Student: Which surface of the target does the binder cover?

Tutor: A helical face with an exposed hydrophobic patch, bordered by charged and polar side chains. The structures and binding effects we discuss are all computed, not measured.

Student: The target is a DUF2383 domain-containing protein from Latilactobacillus: MLSQTETLSSVTYIMRCNQVVEKLLVFDTVFNEYTQTCRNIVLGRCLVNENLHSLKKYFQKNLVNLRHFVELTESINPPSYFTETNQRLKEAFRGYAESVEKMLSIIETENDSLILEKLQEIRQIQKDYCHQINEALADVAKLG

The starting minibinder has three helices: MSSSAPVPTPEQREVLAAFVRYVLVGDPGGPLDDEVVDRLVDRQLREHYADADELRAAVERIRRQL

Folding the sequences together gives this model.
Amino acid sequence: MLSQTETLSSVTYIMRCNQVVEKLLVFDTVFNEYTQTCRNIVLGRCLVNENLHSLKKYFQKNLVNLRHFVELTESINPPSYFTETNQRLKEAFRGYAESVEKMLSIIETENDSLILEKLQEIRQIQKDYCHQINEALADVAKLG
Amino acid sequence: MSSSAPVPTPEQREVLAAFVRYVLVGDPGGPLDDEVVDRLVDRQLREHYADADELRAAVERIRRQL
Repeated sequence: MLSQTETLSSVTYIMRCNQVVEKLLVFDTVFNEYTQTCRNIVLGRCLVNENLHSLKKYFQKNLVNLRHFVELTESINPPSYFTETNQRLKEAFRGYAESVEKMLSIIETENDSLILEKLQEIRQIQKDYCHQINEALADVAKLG
Repeated sequence: MSSSAPVPTPEQREVLAAFVRYVLVGDPGGPLDDEVVDRLVDRQLREHYADADELRAAVERIRRQL
């Protein structure tokens, strides 16, 4: 764990923050699509073979990938000037991942069901974390 | 801030498609259905870029990751 523990330069840190956010946006696109698919299944607007059980299994696969991504972002060592902003980013990334975990937990496999109001609440939480990430990134850009 | 997504150049679209594969599969040329990738790129354009300038800047950053 000691091979690259040096504090990043401001330019490198800003670049790494942008790269991390670009990757998160891909995951967010995936989970927005899953939210719509869940809604369609519950409302009976789905193909014969589409069900929440299969979707949950796919969610689990993408959640594993997201967790690895968040762990990598937590290893970024910011210049001291960015310490507070970096903490905001890390907390928002972790919060985003936790909200995806909660999204998976509301799918009841035995009954192949979920409560749409809870789904929407969790999606809103995910959007709120994305907003917090964008605000922190904007603050990083201003400070640089 | 309009409801319309920016229109990518063919080159920008290729970069976004490659990035989707890179992020989701982790390996160059990893297996994802072309139709899934295209759908995710279209959604990415709608959801995450307000205008052509924002898209251009994002694609430049993404190229450096590939």

Each design mutates the incumbent, the best binder so far. What about R39L/Q65R?

Tutor: R39, in binder helix 2, forms a salt bridge with target E33, while Q65, in helix 3, rests against target Q19. Predicted affinity falls sharply, and the model cannot place the binder reliably. Losing the bridge may hurt, as may bringing arginine near target K23.

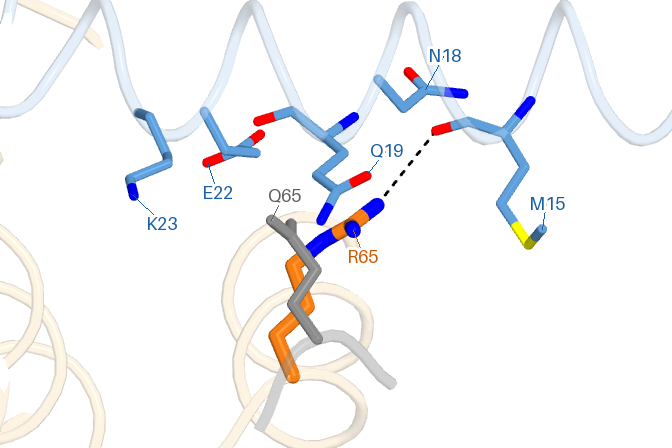
Q65R beside target Q19, E22 and K23, with the old side chain gray, the new one orange and target residues blue. These views use one predicted model apiece and draw its polar contacts as dashes; the text follows the consensus of the predictions, so the two can differ.

Student: And F19L/V23L?

Tutor: Both sit in helix 1. F19 lies against target E22, K23 and V26, and V23 against target K23, V26 and F27. This design is far less likely to bind, by the model, and has no dependable pose. Both sites stay hydrophobic, so shape may be the issue.

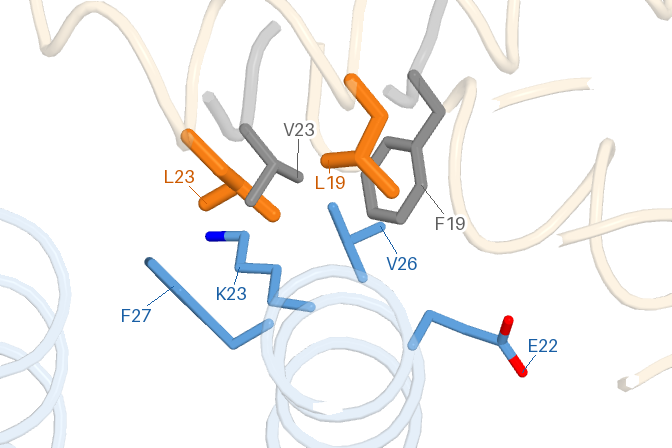
F19L/V23L with target E22, K23, V26 and F27.

Student: What does V23D/Q44L do?

Tutor: V23 covers the hydrophobic patch, and Q44, in helix 2, touches target V26 and hydrogen-bonds to target T29. Predicted affinity drops steeply, with no convincing complex. Burying aspartate against target V26 and F27 is probably costly, though the pairing leaves that unproven.

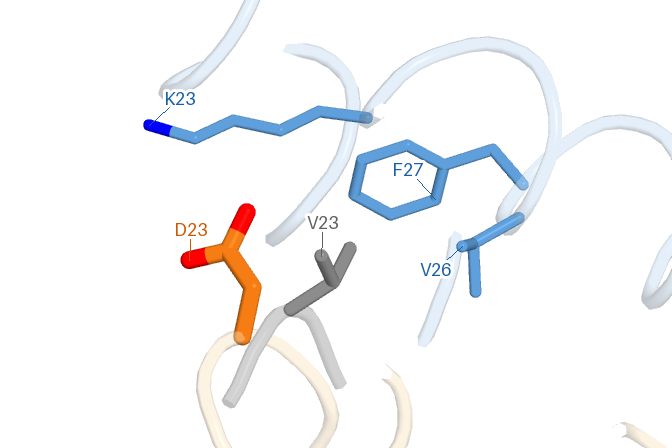
V23D laid onto the incumbent's pose, near target K23, V26 and F27.

Student: How about F19I/Y49V?

Tutor: F19 reaches from target E22 to V26, while Y49, in a binder loop, has no persistent partner on the target. By the model, binding becomes much less likely, and the placement is uncertain. Removing both rings might weaken the interface or the binder's own fold.

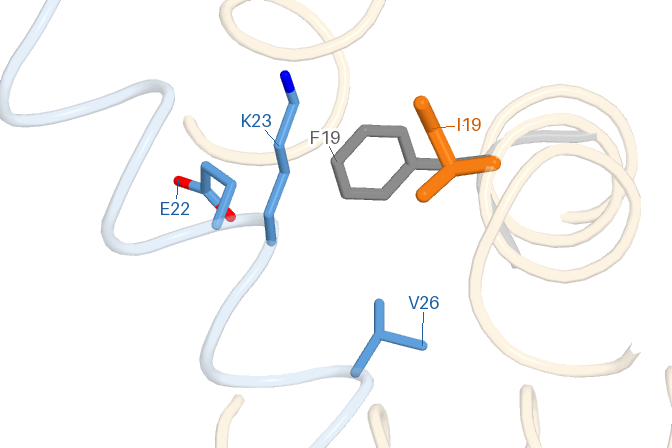
F19I laid onto the incumbent's pose, near target E22, K23 and V26.

Student: Take V23K/A58R.

Tutor: V23 nestles against target K23, V26 and F27, and A58, in helix 3, grazes target E22. There is a large fall in predicted affinity, and no trustworthy pose. Lysine would put charge on hydrophobic surface beside another lysine, and arginine may crowd alanine's small space.

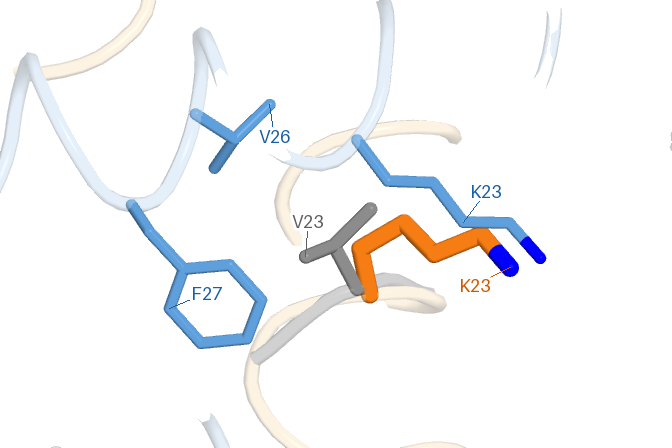
V23K laid onto the incumbent's pose, near target K23, V26 and F27.

Student: What happens with F19L/Q44L?

Tutor: F19 and Q44 both touch target V26, and Q44 also hydrogen-bonds to target T29. Predicted affinity rises, making this the incumbent. L19 contacts target E22 and V26, L44 covers target L25 and V26, and binder Y22 now meets target K23, although binder L24 loses target V26 and F27. Better hydrophobic coverage plausibly outweighs the lost hydrogen bond. Both mutations appeared in earlier losing designs, which casts suspicion on their partners there, V23L and V23D.

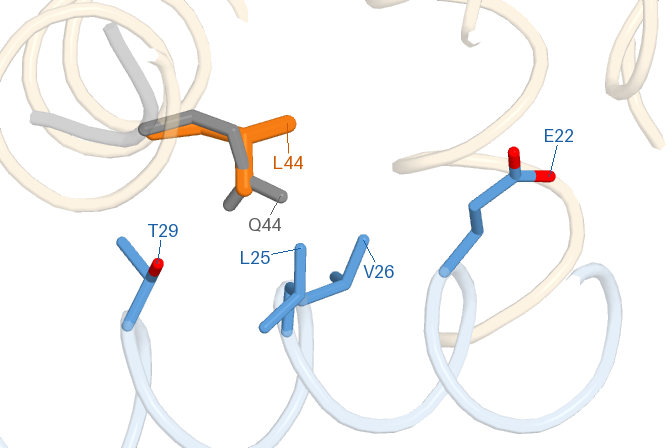
Q44L with target E22, L25, V26 and T29.

Student: On that background, L24V/R39I?

Tutor: L24, in helix 1, leans on target V30, and R39 pairs with target E33. The model makes this design far less likely to bind. V24 only brushes target V30 and nearby residues, and I39 touches target E33 without a charge. Binder R43 takes up a salt bridge there, apparently too little to offset the shorter side chains.

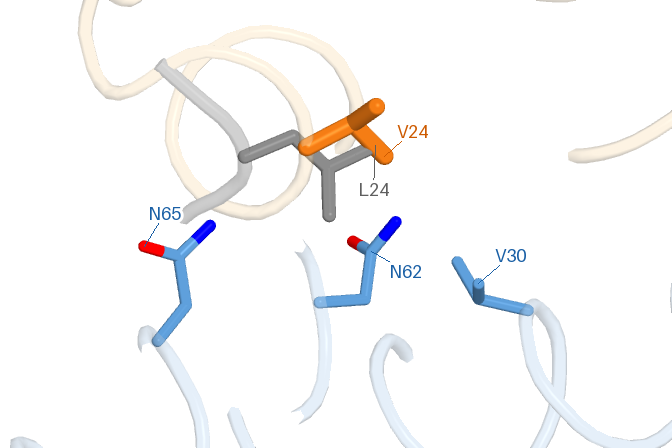
L24V with target V30, N62 and N65.

Student: And L19R/R43I?

Tutor: L19 touches target E22 and V26. R43, in helix 2, lies along target T29 and E33 and hydrogen-bonds to target Q36. Predicted affinity plunges, and no reliable arrangement emerges. The pair puts charge by the hydrophobic patch and removes it from the polar rim, and either could be costly.

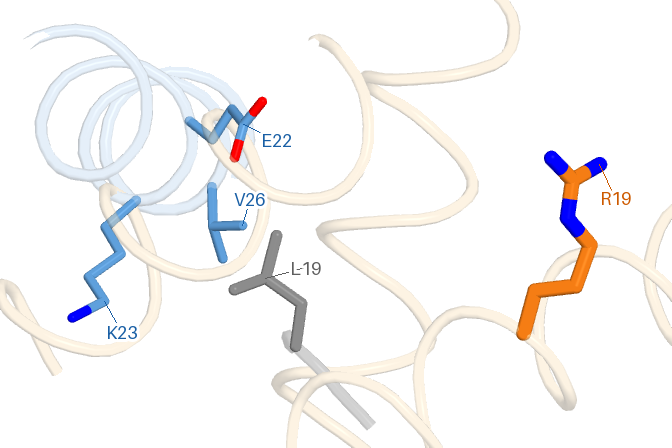
L19R laid onto the incumbent's pose, near target E22, K23 and V26.

Student: What about R64P/Q65M?

Tutor: Near the end of helix 3, R64 makes no lasting target contact, while Q65 touches target Q19 and hydrogen-bonds to target K23. The design is more likely to bind, by the model, and becomes the incumbent. M65 lies against target Q19 and K23, and P64 skims target Q19. Binder R61 gains a backbone hydrogen bond with target Q19, and binder L24 regains target V26. Flexible methionine may suit the carbon stretches of those polar side chains, but proline could also help by reshaping the helix end.

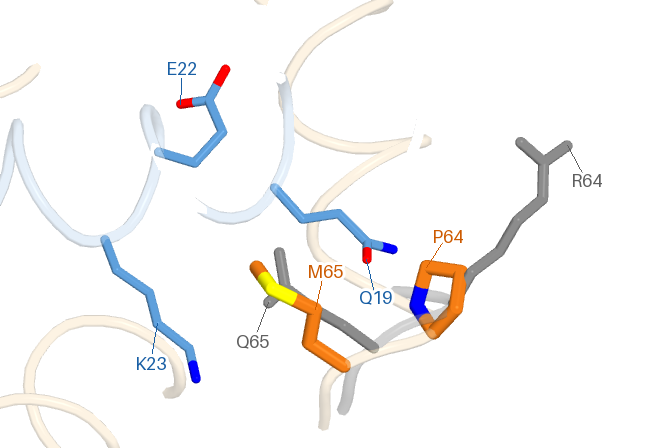
R64P/Q65M with target Q19, E22 and K23.

Student: How does R61Q/I62N fare?

Tutor: In helix 3, R61 contacts target N18 and Q19 and forms a salt bridge with target E22, which I62 also touches. Predicted affinity falls a long way. Q61 keeps target N18 and Q19, and N62 still meets target E22, but the bridge is gone. That is a likely cause, alongside the loss of isoleucine's hydrophobic bulk.

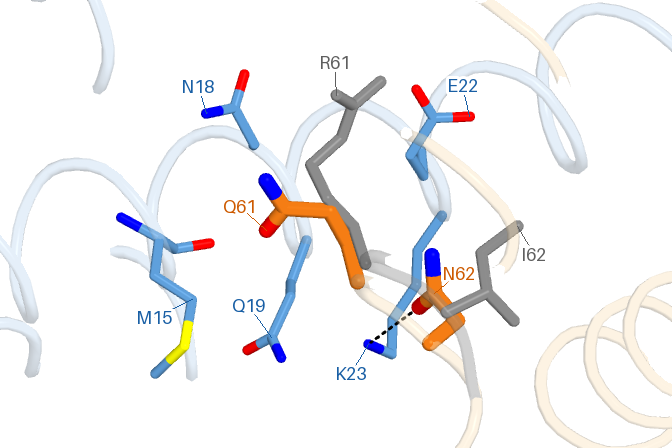
R61Q/I62N with target N18, Q19 and E22.

Student: Consider Y22K/L44I.

Tutor: Y22, in helix 1, rests on target K23, and L44 covers target L25 and V26. Binding is much less likely, by the model. K22 finds no regular partner, I44 shifts to target T29, and binder H48 loses target D28. Like charges may keep the lysines apart, and isoleucine's earlier branch seems to miss the patch leucine reaches.

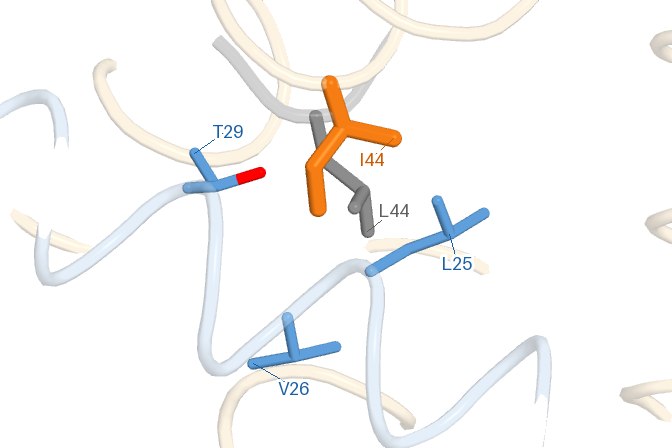
L44I with target L25, V26 and T29.

Student: What of V36L/L40D?

Tutor: Both belong to helix 2, where V36 has no consistent target contact and L40 sits against target V30. Predicted affinity declines heavily, leaving the pose unresolved. Aspartate facing a valine, with acidic target E33 nearby, is the likelier culprit.

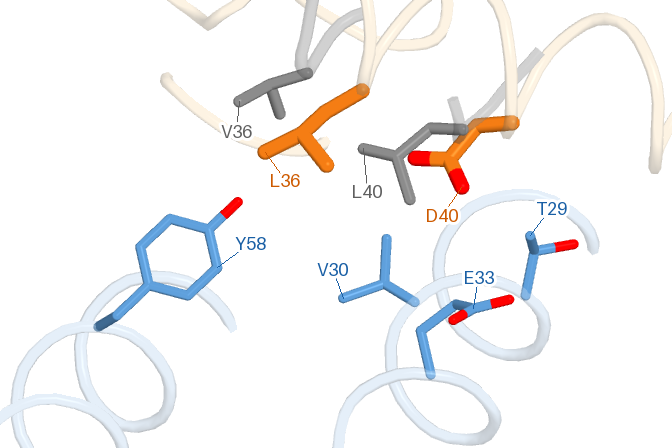
V36L/L40D with target T29, V30, E33 and Y58.

Student: And V23L/M65L?

Tutor: V23 meets target K23, V26 and F27, and M65 meets target Q19 and K23. The result is a steep fall in predicted affinity. Both leucines keep those partners, yet binder Y22 loses target K23, binder L24 loses target V26, and binder H48 loses its hydrogen bond to target D28. Since V23L also featured in an earlier loss, its extra bulk may be displacing the binder.

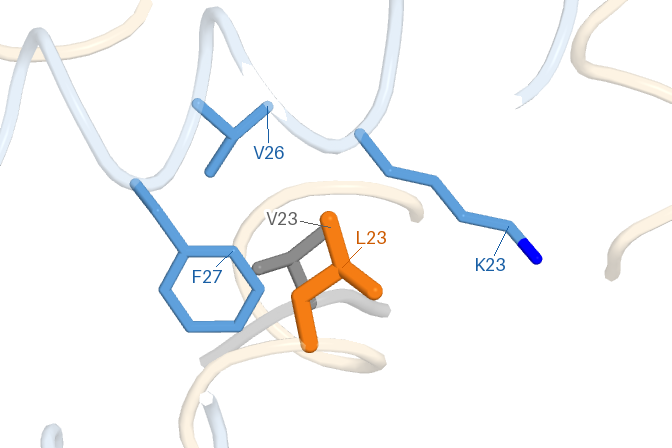
V23L with target K23, V26 and F27.

Student: What does Y49N/M65T change?

Tutor: In the incumbent, Y49 hydrogen-bonds to target E22 and touches target L25, while M65 spans target Q19 and K23. By the model, this design is far less likely to bind, and its position is undefined. Both replacements are probably too short to reach the old partners.

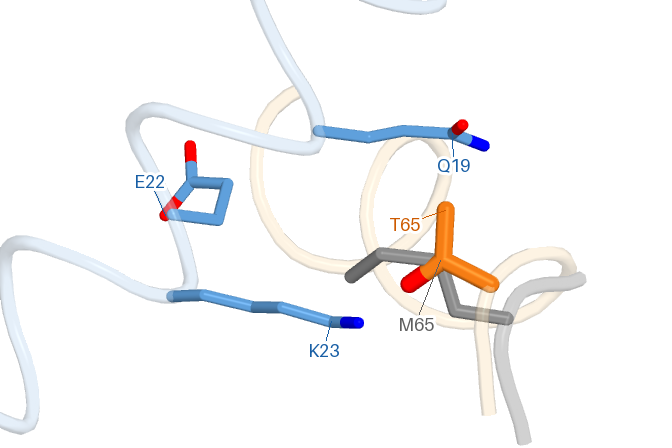
M65T laid onto the incumbent's pose, near target Q19, E22 and K23.

Student: How about Y22H/L24E?

Tutor: Y22 touches target K23, while L24 covers target V26 and V30, with a backbone hydrogen bond to target N65. Predicted affinity falls, clearly but less steeply. H22 hardly reaches target K23, E24 only grazes target N62 and N65, and binder V20 loses target V26. Glutamate presumably avoids the valines, leaving them less covered.

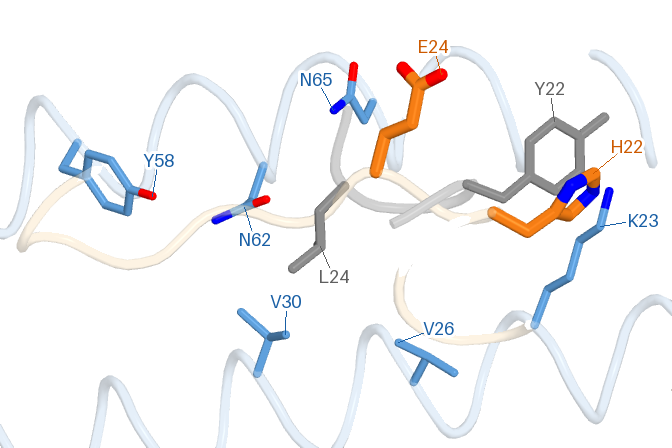
Y22H/L24E with target K23, V26, V30, N62 and N65.

Student: And R61Y/I62R?

Tutor: R61 engages target N18, Q19 and E22, and I62 adjoins target E22. The model finds binding much less likely. Y61 retains only target N18, R62 settles on nothing, and binder E47 comes close to the like-charged target D28. Moving arginine one position along does not restore the salt bridge, suggesting that its placement matters.

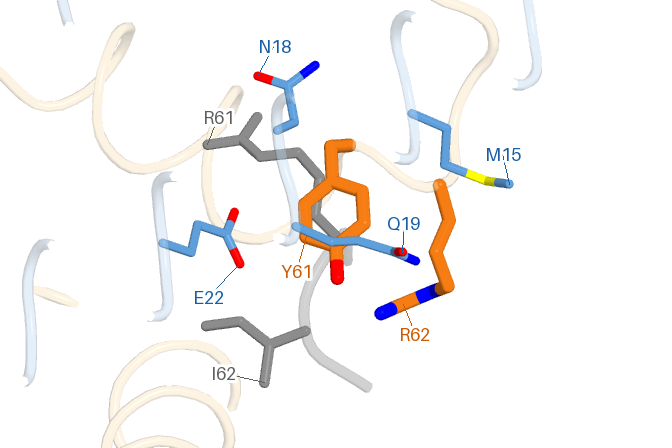
R61Y/I62R with target N18, Q19 and E22.

Student: What happens with E47W/Y49F?

Tutor: E47, in helix 2, hydrogen-bonds to target N32, and Y49 to target E22 while touching target L25. Predicted affinity drops markedly. W47 spreads over target T29, N32 and E33, and F49 keeps target L25, but both hydrogen bonds vanish, as do those from binder R43 to target Q36 and binder H48 to target D28. Added bulk seems a poor substitute for polar pairing here.

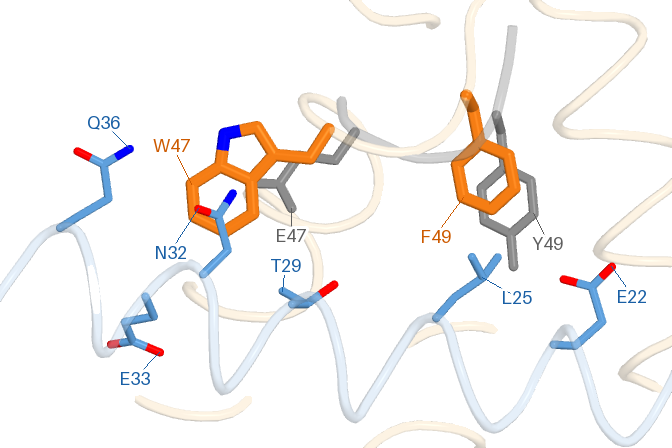
E47W/Y49F with target E22, L25, T29, N32 and E33.

Student: Which design is best overall?

Tutor: The one carrying F19L/Q44L/R64P/Q65M. Its predicted affinity is far above the start's, and its interface is modelled with confidence: MSSSAPVPTPEQREVLAALVRYVLVGDPGGPLDDEVVDRLVDRLLREHYADADELRAAVERIRPML

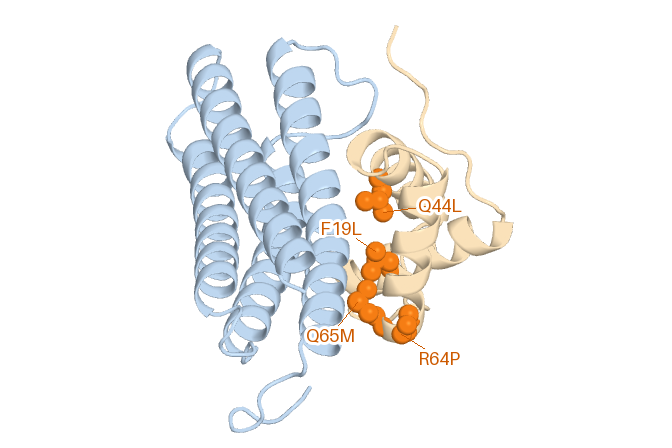
The final complex, with the target pale blue, the binder pale orange and side chains that differ from the start as orange spheres.

Student: So what does this target want from a binder?

Tutor: The predictions favor closely fitted hydrophobic side chains over target L25, V26, F27 and V30: leucines at binder positions 19, 24, 40 and 44, and a small valine at 23. Beside them, binder Y22 and M65 lie against target K23.

Around that patch, they favor polar partners: binder R61 and Y49 for target E22, R39 for target E33, R43 for target Q36, E47 for target N32, and H48 for target D28 and T29.

They disfavor charge on the hydrophobic patch, extra bulk at binder position 23, swapping those leucines for valine or isoleucine, and giving up the rim's salt bridges and hydrogen bonds. Because the mutations came in pairs, each single-position preference remains an inference.